# A nanobody against an ANTAR domain protein

The nanobody covers a largely helical surface of an ANTAR domain-containing protein from Actinosynnema, where leucine, valine and alanine side chains lie among arginines and acidic residues. All structures and effects on binding described here are computed rather than measured, and may be mistaken.

Target sequence: MSSDQQHPTTDEQALRQELAEAQATLRQLRSAMPTNRLIGVATGIIAERLRVTPERALDTLVRASQNDNRKLRDVAMDVVNEHRGLTTLDG

Starting nanobody (VHH): EVQLQASGGGLVQAGGSLRLSCAASRSVFDLFGSGWYRQAPGKQRELVASISTRGKTNYPDSVKGRFAISRDNAENTVYLQMNSLKPEDTAVYYCNTFLFSSVMFWGQGTQVTVSS

In silico complex, binder last:
Amino acid sequence: MSSDQQHPTTDEQALRQELAEAQATLRQLRSAMPTNRLIGVATGIIAERLRVTPERALDTLVRASQNDNRKLRDVAMDVVNEHRGLTTLDG
Amino acid sequence: EVQLQASGGGLVQAGGSLRLSCAASRSVFDLFGSGWYRQAPGKQRELVASISTRGKTNYPDSVKGRFAISRDNAENTVYLQMNSLKPEDTAVYYCNTFLFSSVMFWGQGTQVTVSS
């Protein structure tokens, strides 16, 4: 949790609650995205980060899905959620 | 394409220490995990350390307590601190990036030789 744990103010507590609720809403909205769109977004993120073609990036998602025995949608969702850097406060 | 450059290998006497570096050409370690592997002649490549995007580390028993992996996302670099080195640690050491359990890229190897 935050480093200032002893006596958060009422305003600070309210801001933390709003942040947590917004993050949960974002995860719920992303979970409602059509599978093909989610995979496309994840592909774009990987292609940009690794400077590879979209085809190569999609292949990396497919390989990760196969190696972990996970649905491709779920692998793509993890990529999308982690790309923001502040997807959770470790929650 | 992103490139990984492993360095820091060399010759060291038993009981000594070495620090290996794996530098990435782009900012990748906030989204991709990294690992160090080694391969001795006639042996299979084996994991010696890994670090996740969230900083969780993993080590096999053969190096636990002697090796430490760390990262510096601002420098796009992952490190392997190797202490109390033994002749059995002699190997070519490789770094990689991974997405979940799928290896994405391998770096070139760096030779570590521990003399008795």

Numbering runs sequentially along each chain, without an antibody scheme. Mutations are always in the binder. Each variant is built on and compared with the reference, the best design so far, initially the starting nanobody.

## 1. V28T+S101V

V28T+S101V brings a large predicted loss. In the reference, CDR1 residue V28 only grazes target R49 and L50, while S101 in CDR3 hydrogen-bonds to target D68. Valine cannot make that side-chain bond, but the variant has no reliable modelled placement, and either mutation could be responsible.

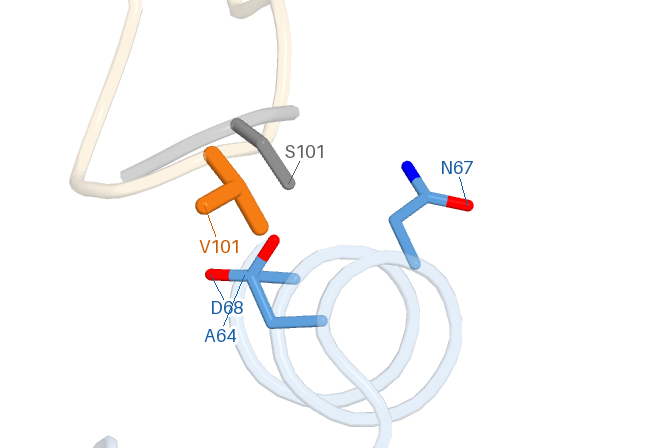
S101V overlaid on the reference pose near target N67 and D68, with the old side chain gray, the new one orange and target residues blue. The close-ups each come from a single predicted structure, whose polar contacts are dashed; some don't hold up in repeat predictions, and the text doesn't count them.

## 2. D30E+R54D

D30E+R54D is predicted to diminish binding. Binder D30 forms a salt bridge with target R49, and CDR2 residue R54 pairs with target E82 and D90. Reversing the charge at 54 may repel those acids, although the variant's position is too uncertain to tell.

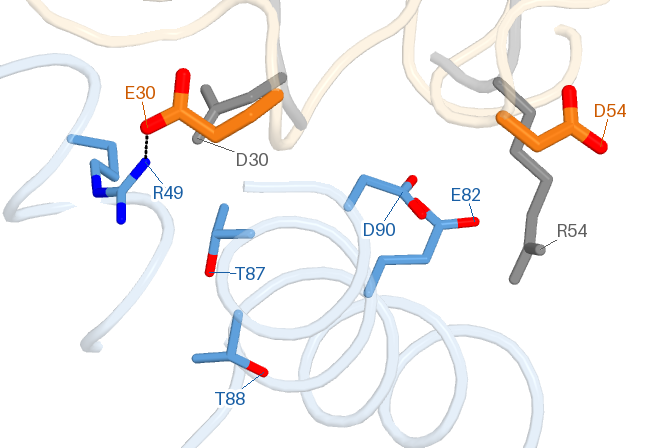
R54D and D30E with target R49, E82 and D90.

## 3. S102V

S102V is predicted to be beneficial. The CDR3 serine touches target A64, whereas valine also reaches T60 and R63, probably because its branched, nonpolar side chain covers more of the helix. Neighbouring S101 gains a hydrogen bond to target N67. This variant becomes the reference.

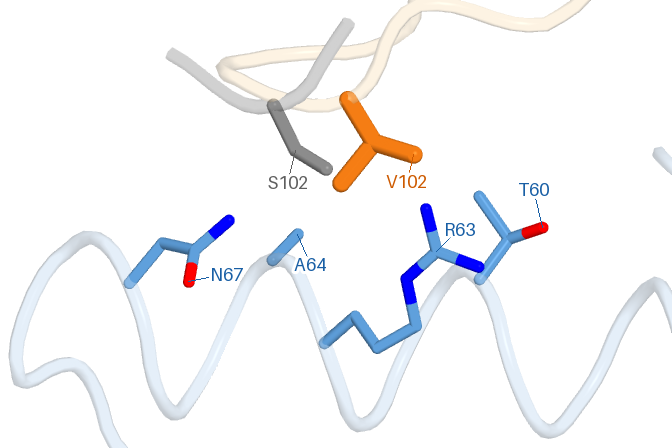
S102V beside target T60, R63, A64 and N67.

## 4. D30I+R54G

With D30I+R54G, the predicted loss is large. Neither replacement carries the charge needed for the reference's salt bridges, from D30 to target R49 and from R54 to target E82. That is a plausible cause, but no dependable complex emerges.

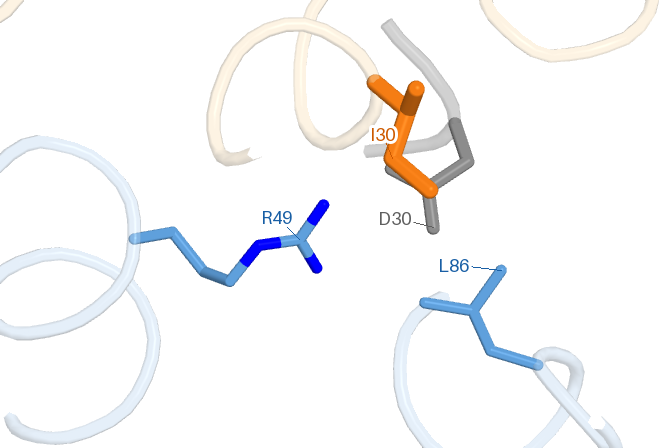
D30I overlaid on the reference pose near target R49 and L86.

## 5. F100H+M104T

F100H+M104T, both in CDR3, is predicted to boost binding greatly. Phenylalanine lies against target A64, V75, D78 and V79. Histidine keeps A64 and D78 and hydrogen-bonds to D68, so a polar ring may suit this partly acidic patch. The shorter threonine at 104 retains target L50 but gives up T60 and a backbone hydrogen bond to R56. The two contributions cannot be separated, and both mutations enter the reference.

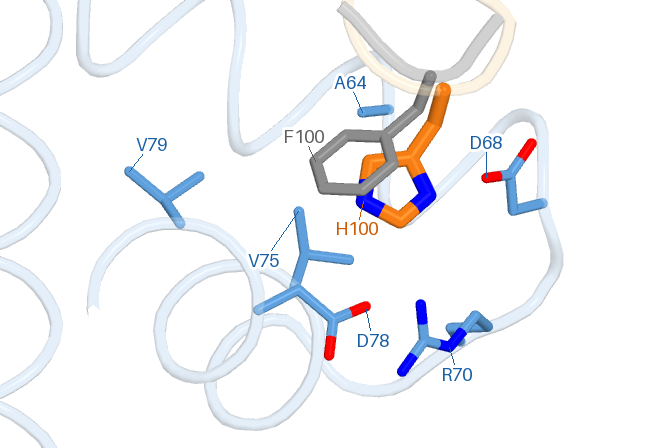
F100H among target A64, D68, V75, D78 and V79.

## 6. L31I+F32L

The CDR1 pair L31I+F32L yields a predicted gain. Isoleucine keeps target R49, E82 and H83 while losing V79, and leucine at 32 keeps L50 while losing I46. Elsewhere, binder T53, L99 and V102 pick up target E82, I46 and T60, respectively, and H100 loses its bond to D68. The benefit may come from how the surrounding loops settle. Both mutations are carried forward.

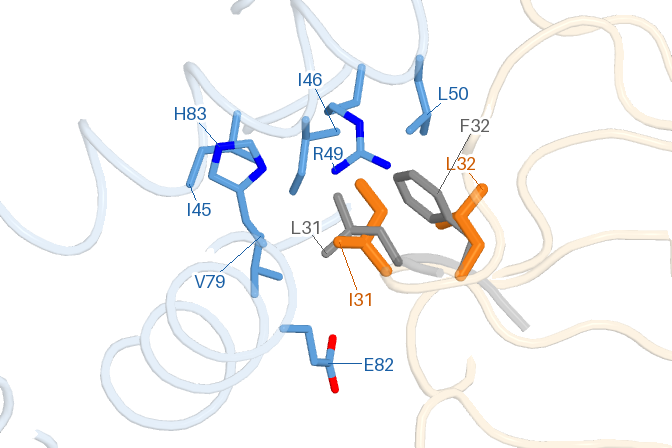
L31I and F32L with target I46, R49, L50, E82 and H83.

## 7. L32V+T53K

L32V+T53K is predicted to be deleterious. Valine still touches target L50, and lysine replaces the hydrogen bond from T53 to target E82 with a salt bridge. However, binder I31 loses E82 and H83, and L99 loses V79, which may outweigh the new charge pair.

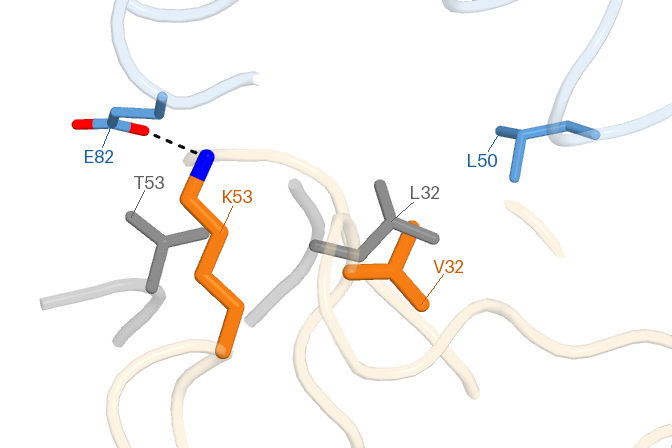
T53K and L32V with target E82 and L50.

## 8. D30F+I31T

D30F+I31T is predicted to diminish binding sharply. It removes the charge facing target R49 and puts a smaller, polar residue where I31 meets R49, E82 and H83. Either change could matter, and the modelling leaves the variant's placement unresolved.

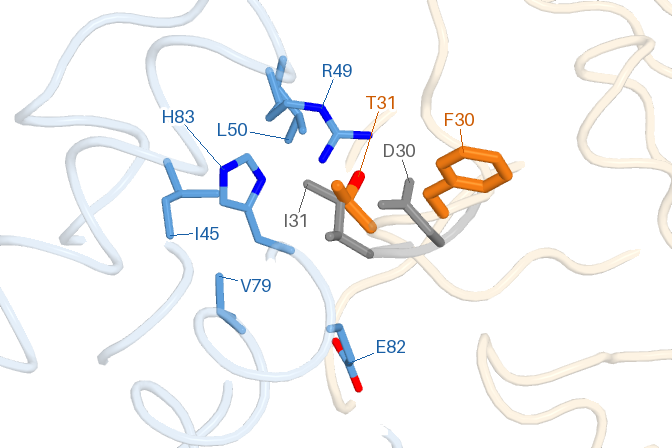
D30F and I31T overlaid on the reference pose near target R49, E82 and H83.

## 9. I31L

Restoring leucine with I31L gives a predicted loss. The side chain keeps target R49 but no longer reaches E82 or H83. Because the residues are isomers, this isolated change suggests that shape matters: with L32 alongside, branching close to the backbone seems to fit better.

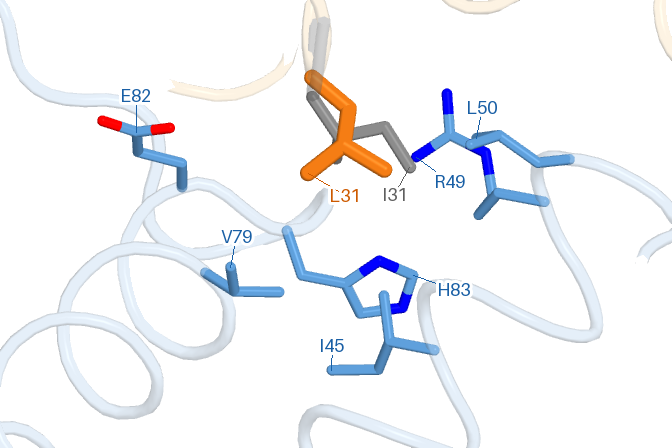
I31L near target R49, E82 and H83.

## 10. S27G

S27G is predicted to be neutral. This CDR1 position hydrogen-bonds to target R49 through its backbone, which glycine does too, so the serine side chain appears dispensable. Binder H100 trades target V75 for A64. The reference keeps serine.

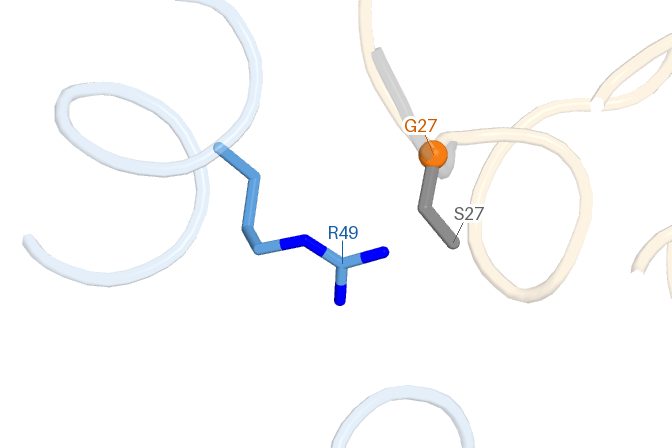
S27G beside target R49.

## 11. R54Y+L99M

A large predicted loss follows R54Y+L99M. Binder R54 has no persistent target contact in this reference, and tyrosine adds one with E82, while binder I31 and T53 lose their packing against that residue. In CDR3, methionine keeps target I46 and T60 but misses V79. Poorer packing at either site could explain the result.

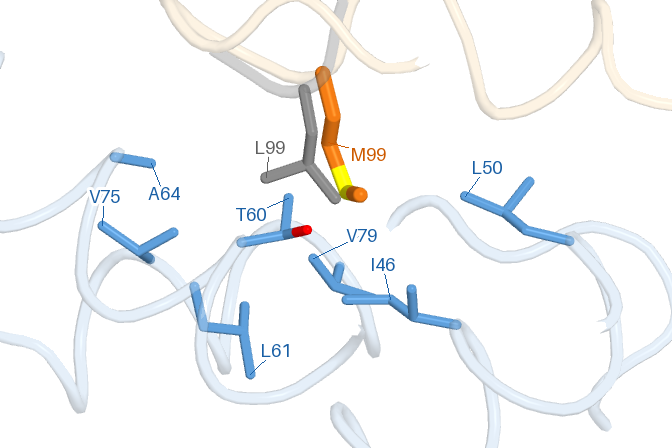
L99M among target I46, T60 and V79.

## 12. D30L+I31L

D30L+I31L is predicted to be strongly deleterious. Leucine at 30 touches target L86 in place of the R49 salt bridge, and leucine at 31 keeps R49 but exchanges E82 and H83 for I45 and I46. CDR3 contacts with target V52, R56 and T60 also lapse. Since I31L alone costs less, removing the aspartate probably adds to the penalty.

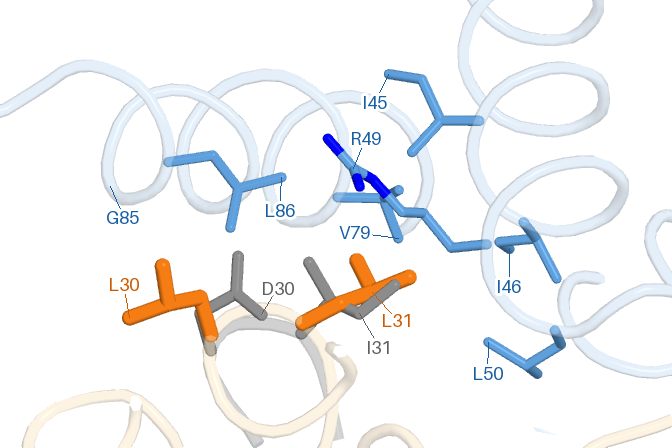
I31L and D30L with target I45, I46, R49 and L86.

## 13. S101D

S101D is predicted to diminish binding. Serine hydrogen-bonds to target D68, whereas aspartate rests against N67 and brings its negative charge close to D68. Replacing a hydrogen-bond donor with a like charge is the likely cause.

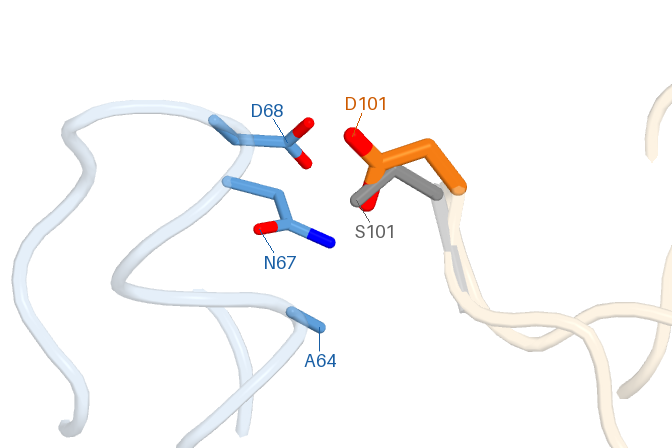
S101D next to target N67 and D68.

## 14. H100S

For H100S, the predicted loss is large. Histidine lies against target V75 and D78, but serine touches E82 instead and the whole binder shifts. The bond from binder T53 to E82 disappears, as do the contacts of L99 with V79 and V102 with T60. A ring's bulk may help hold the binder in place.

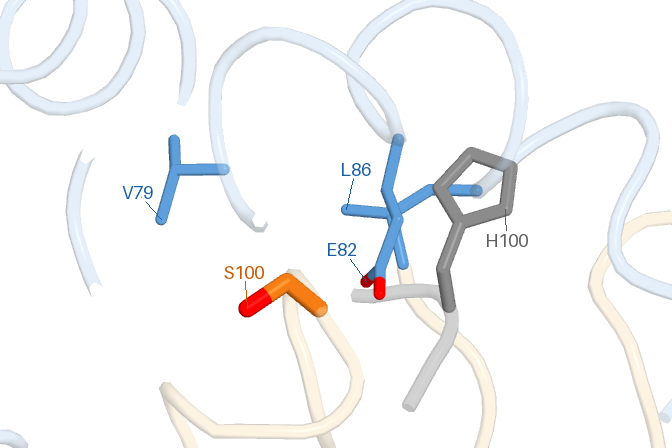
H100S near target V79, E82 and L86, with the reference binder overlaid on the variant's pose.

## 15. T104D

T104D is predicted to diminish binding greatly. In this reference, threonine touches target L50 and makes a backbone hydrogen bond to R56. Aspartate instead forms salt bridges with R56 and R63, while binder L99, H100 and V102 lose target I46, V75 and T60, respectively. The charge pairs may draw CDR3 away from its nonpolar contacts.

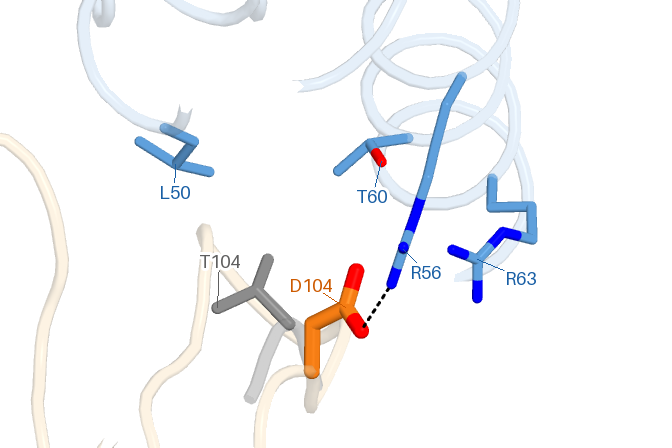
T104D among target L50, R56, T60 and R63.

## 16. I31V+F105Y

I31V+F105Y produces a large predicted loss. Valine keeps target R49 and H83 but swaps E82 for I46. Tyrosine at CDR3 position 105 keeps target L50 and loses V52, and other CDR3 contacts with T60, V75 and V79 vanish. The shorter side chain at 31, the added hydroxyl at 105, or both may disturb the fit.

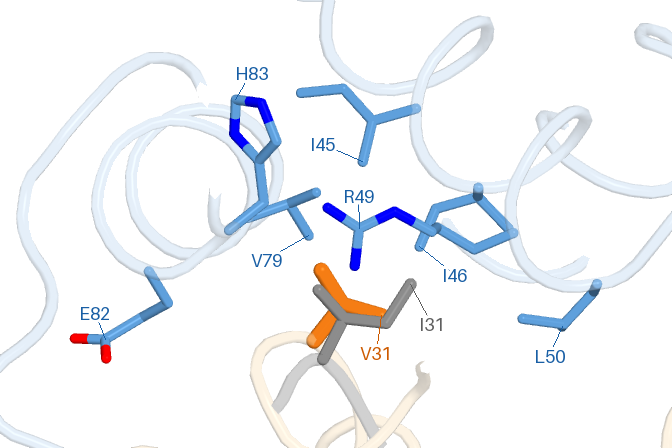
I31V near target I46, R49, E82 and H83.

## 17. D30Q

D30Q is predicted to be deleterious. Glutamine hydrogen-bonds to target R49 but cannot form aspartate's salt bridge, and binder L99 loses target V79. Charge probably matters here, and length may too, since the earlier variant containing D30E also fares worse.

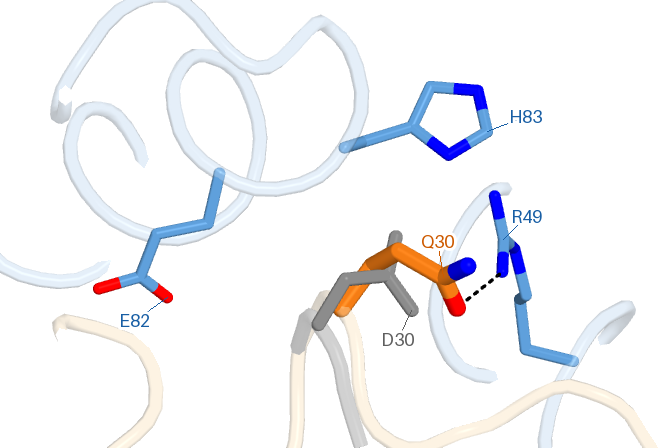
D30Q with target R49, E82 and H83.

## 18. L99G+F105Y

L99G+F105Y is predicted to diminish binding severely. Glycine removes the side chain spanning target I46, T60 and V79, and tyrosine adds a polar group to the ring that meets L50 and V52. Both could weaken nonpolar packing, though the variant cannot be placed with confidence.

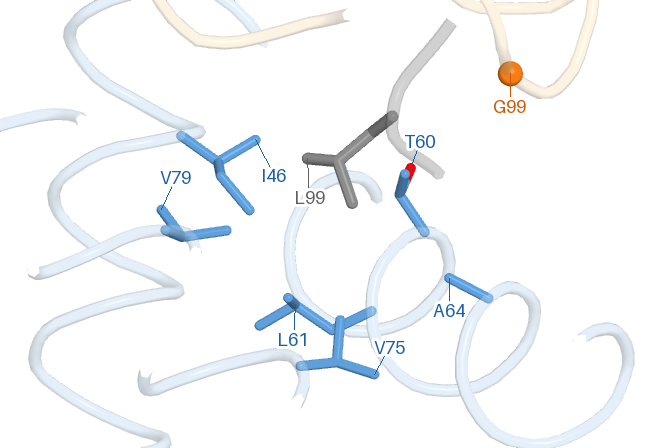
L99G overlaid on the reference pose among target I46, T60 and V79.

## What the target wants from a binder

The best design is variant 6, carrying L31I+F32L+F100H+S102V+M104T. It has a confidently modelled interface and a large predicted gain over the start.

Final sequence: EVQLQASGGGLVQAGGSLRLSCAASRSVFDILGSGWYRQAPGKQRELVASISTRGKTNYPDSVKGRFAISRDNAENTVYLQMNSLKPEDTAVYYCNTFLHSVVTFWGQGTQVTVSS

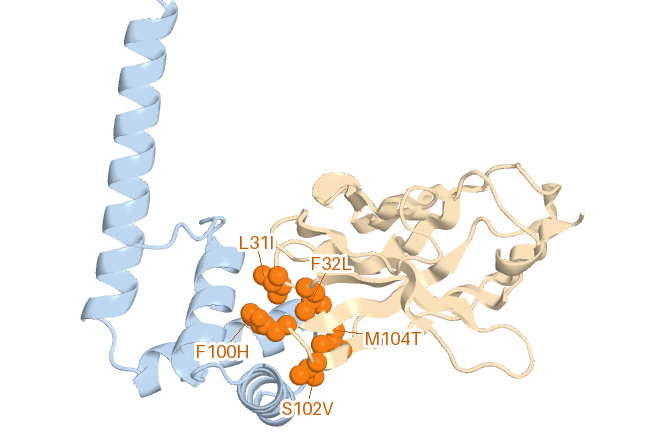
The final complex, with the target pale blue, the binder pale orange and side chains that differ from the start as orange spheres.

The predictions favor a closely packed CDR3: leucine at 99 against target I46, T60 and V79, a ring such as histidine at 100 against V75 and D78, and valine at 102 along T60, R63 and A64. Target L50 is covered by binder V2, L32, T104 and F105. The preferences for L32, L99 and F105 rest only on paired mutations.

Around this packing, the predictions favor aspartate at binder position 30 for target R49, isoleucine at 31 for R49, E82 and H83, and a small hydrogen-bond donor at 101 for D68. Binder T53 hydrogen-bonds to target E82. Binder E1 and R26 form salt bridges with target R56 and E48, respectively, although neither is varied.

The changes to avoid, by these predictions, are removing the charge at 30, shrinking the ring at 100 to serine, and placing aspartate at 101 or 104. Even a new salt bridge can accompany a predicted loss when nearby packing is given up.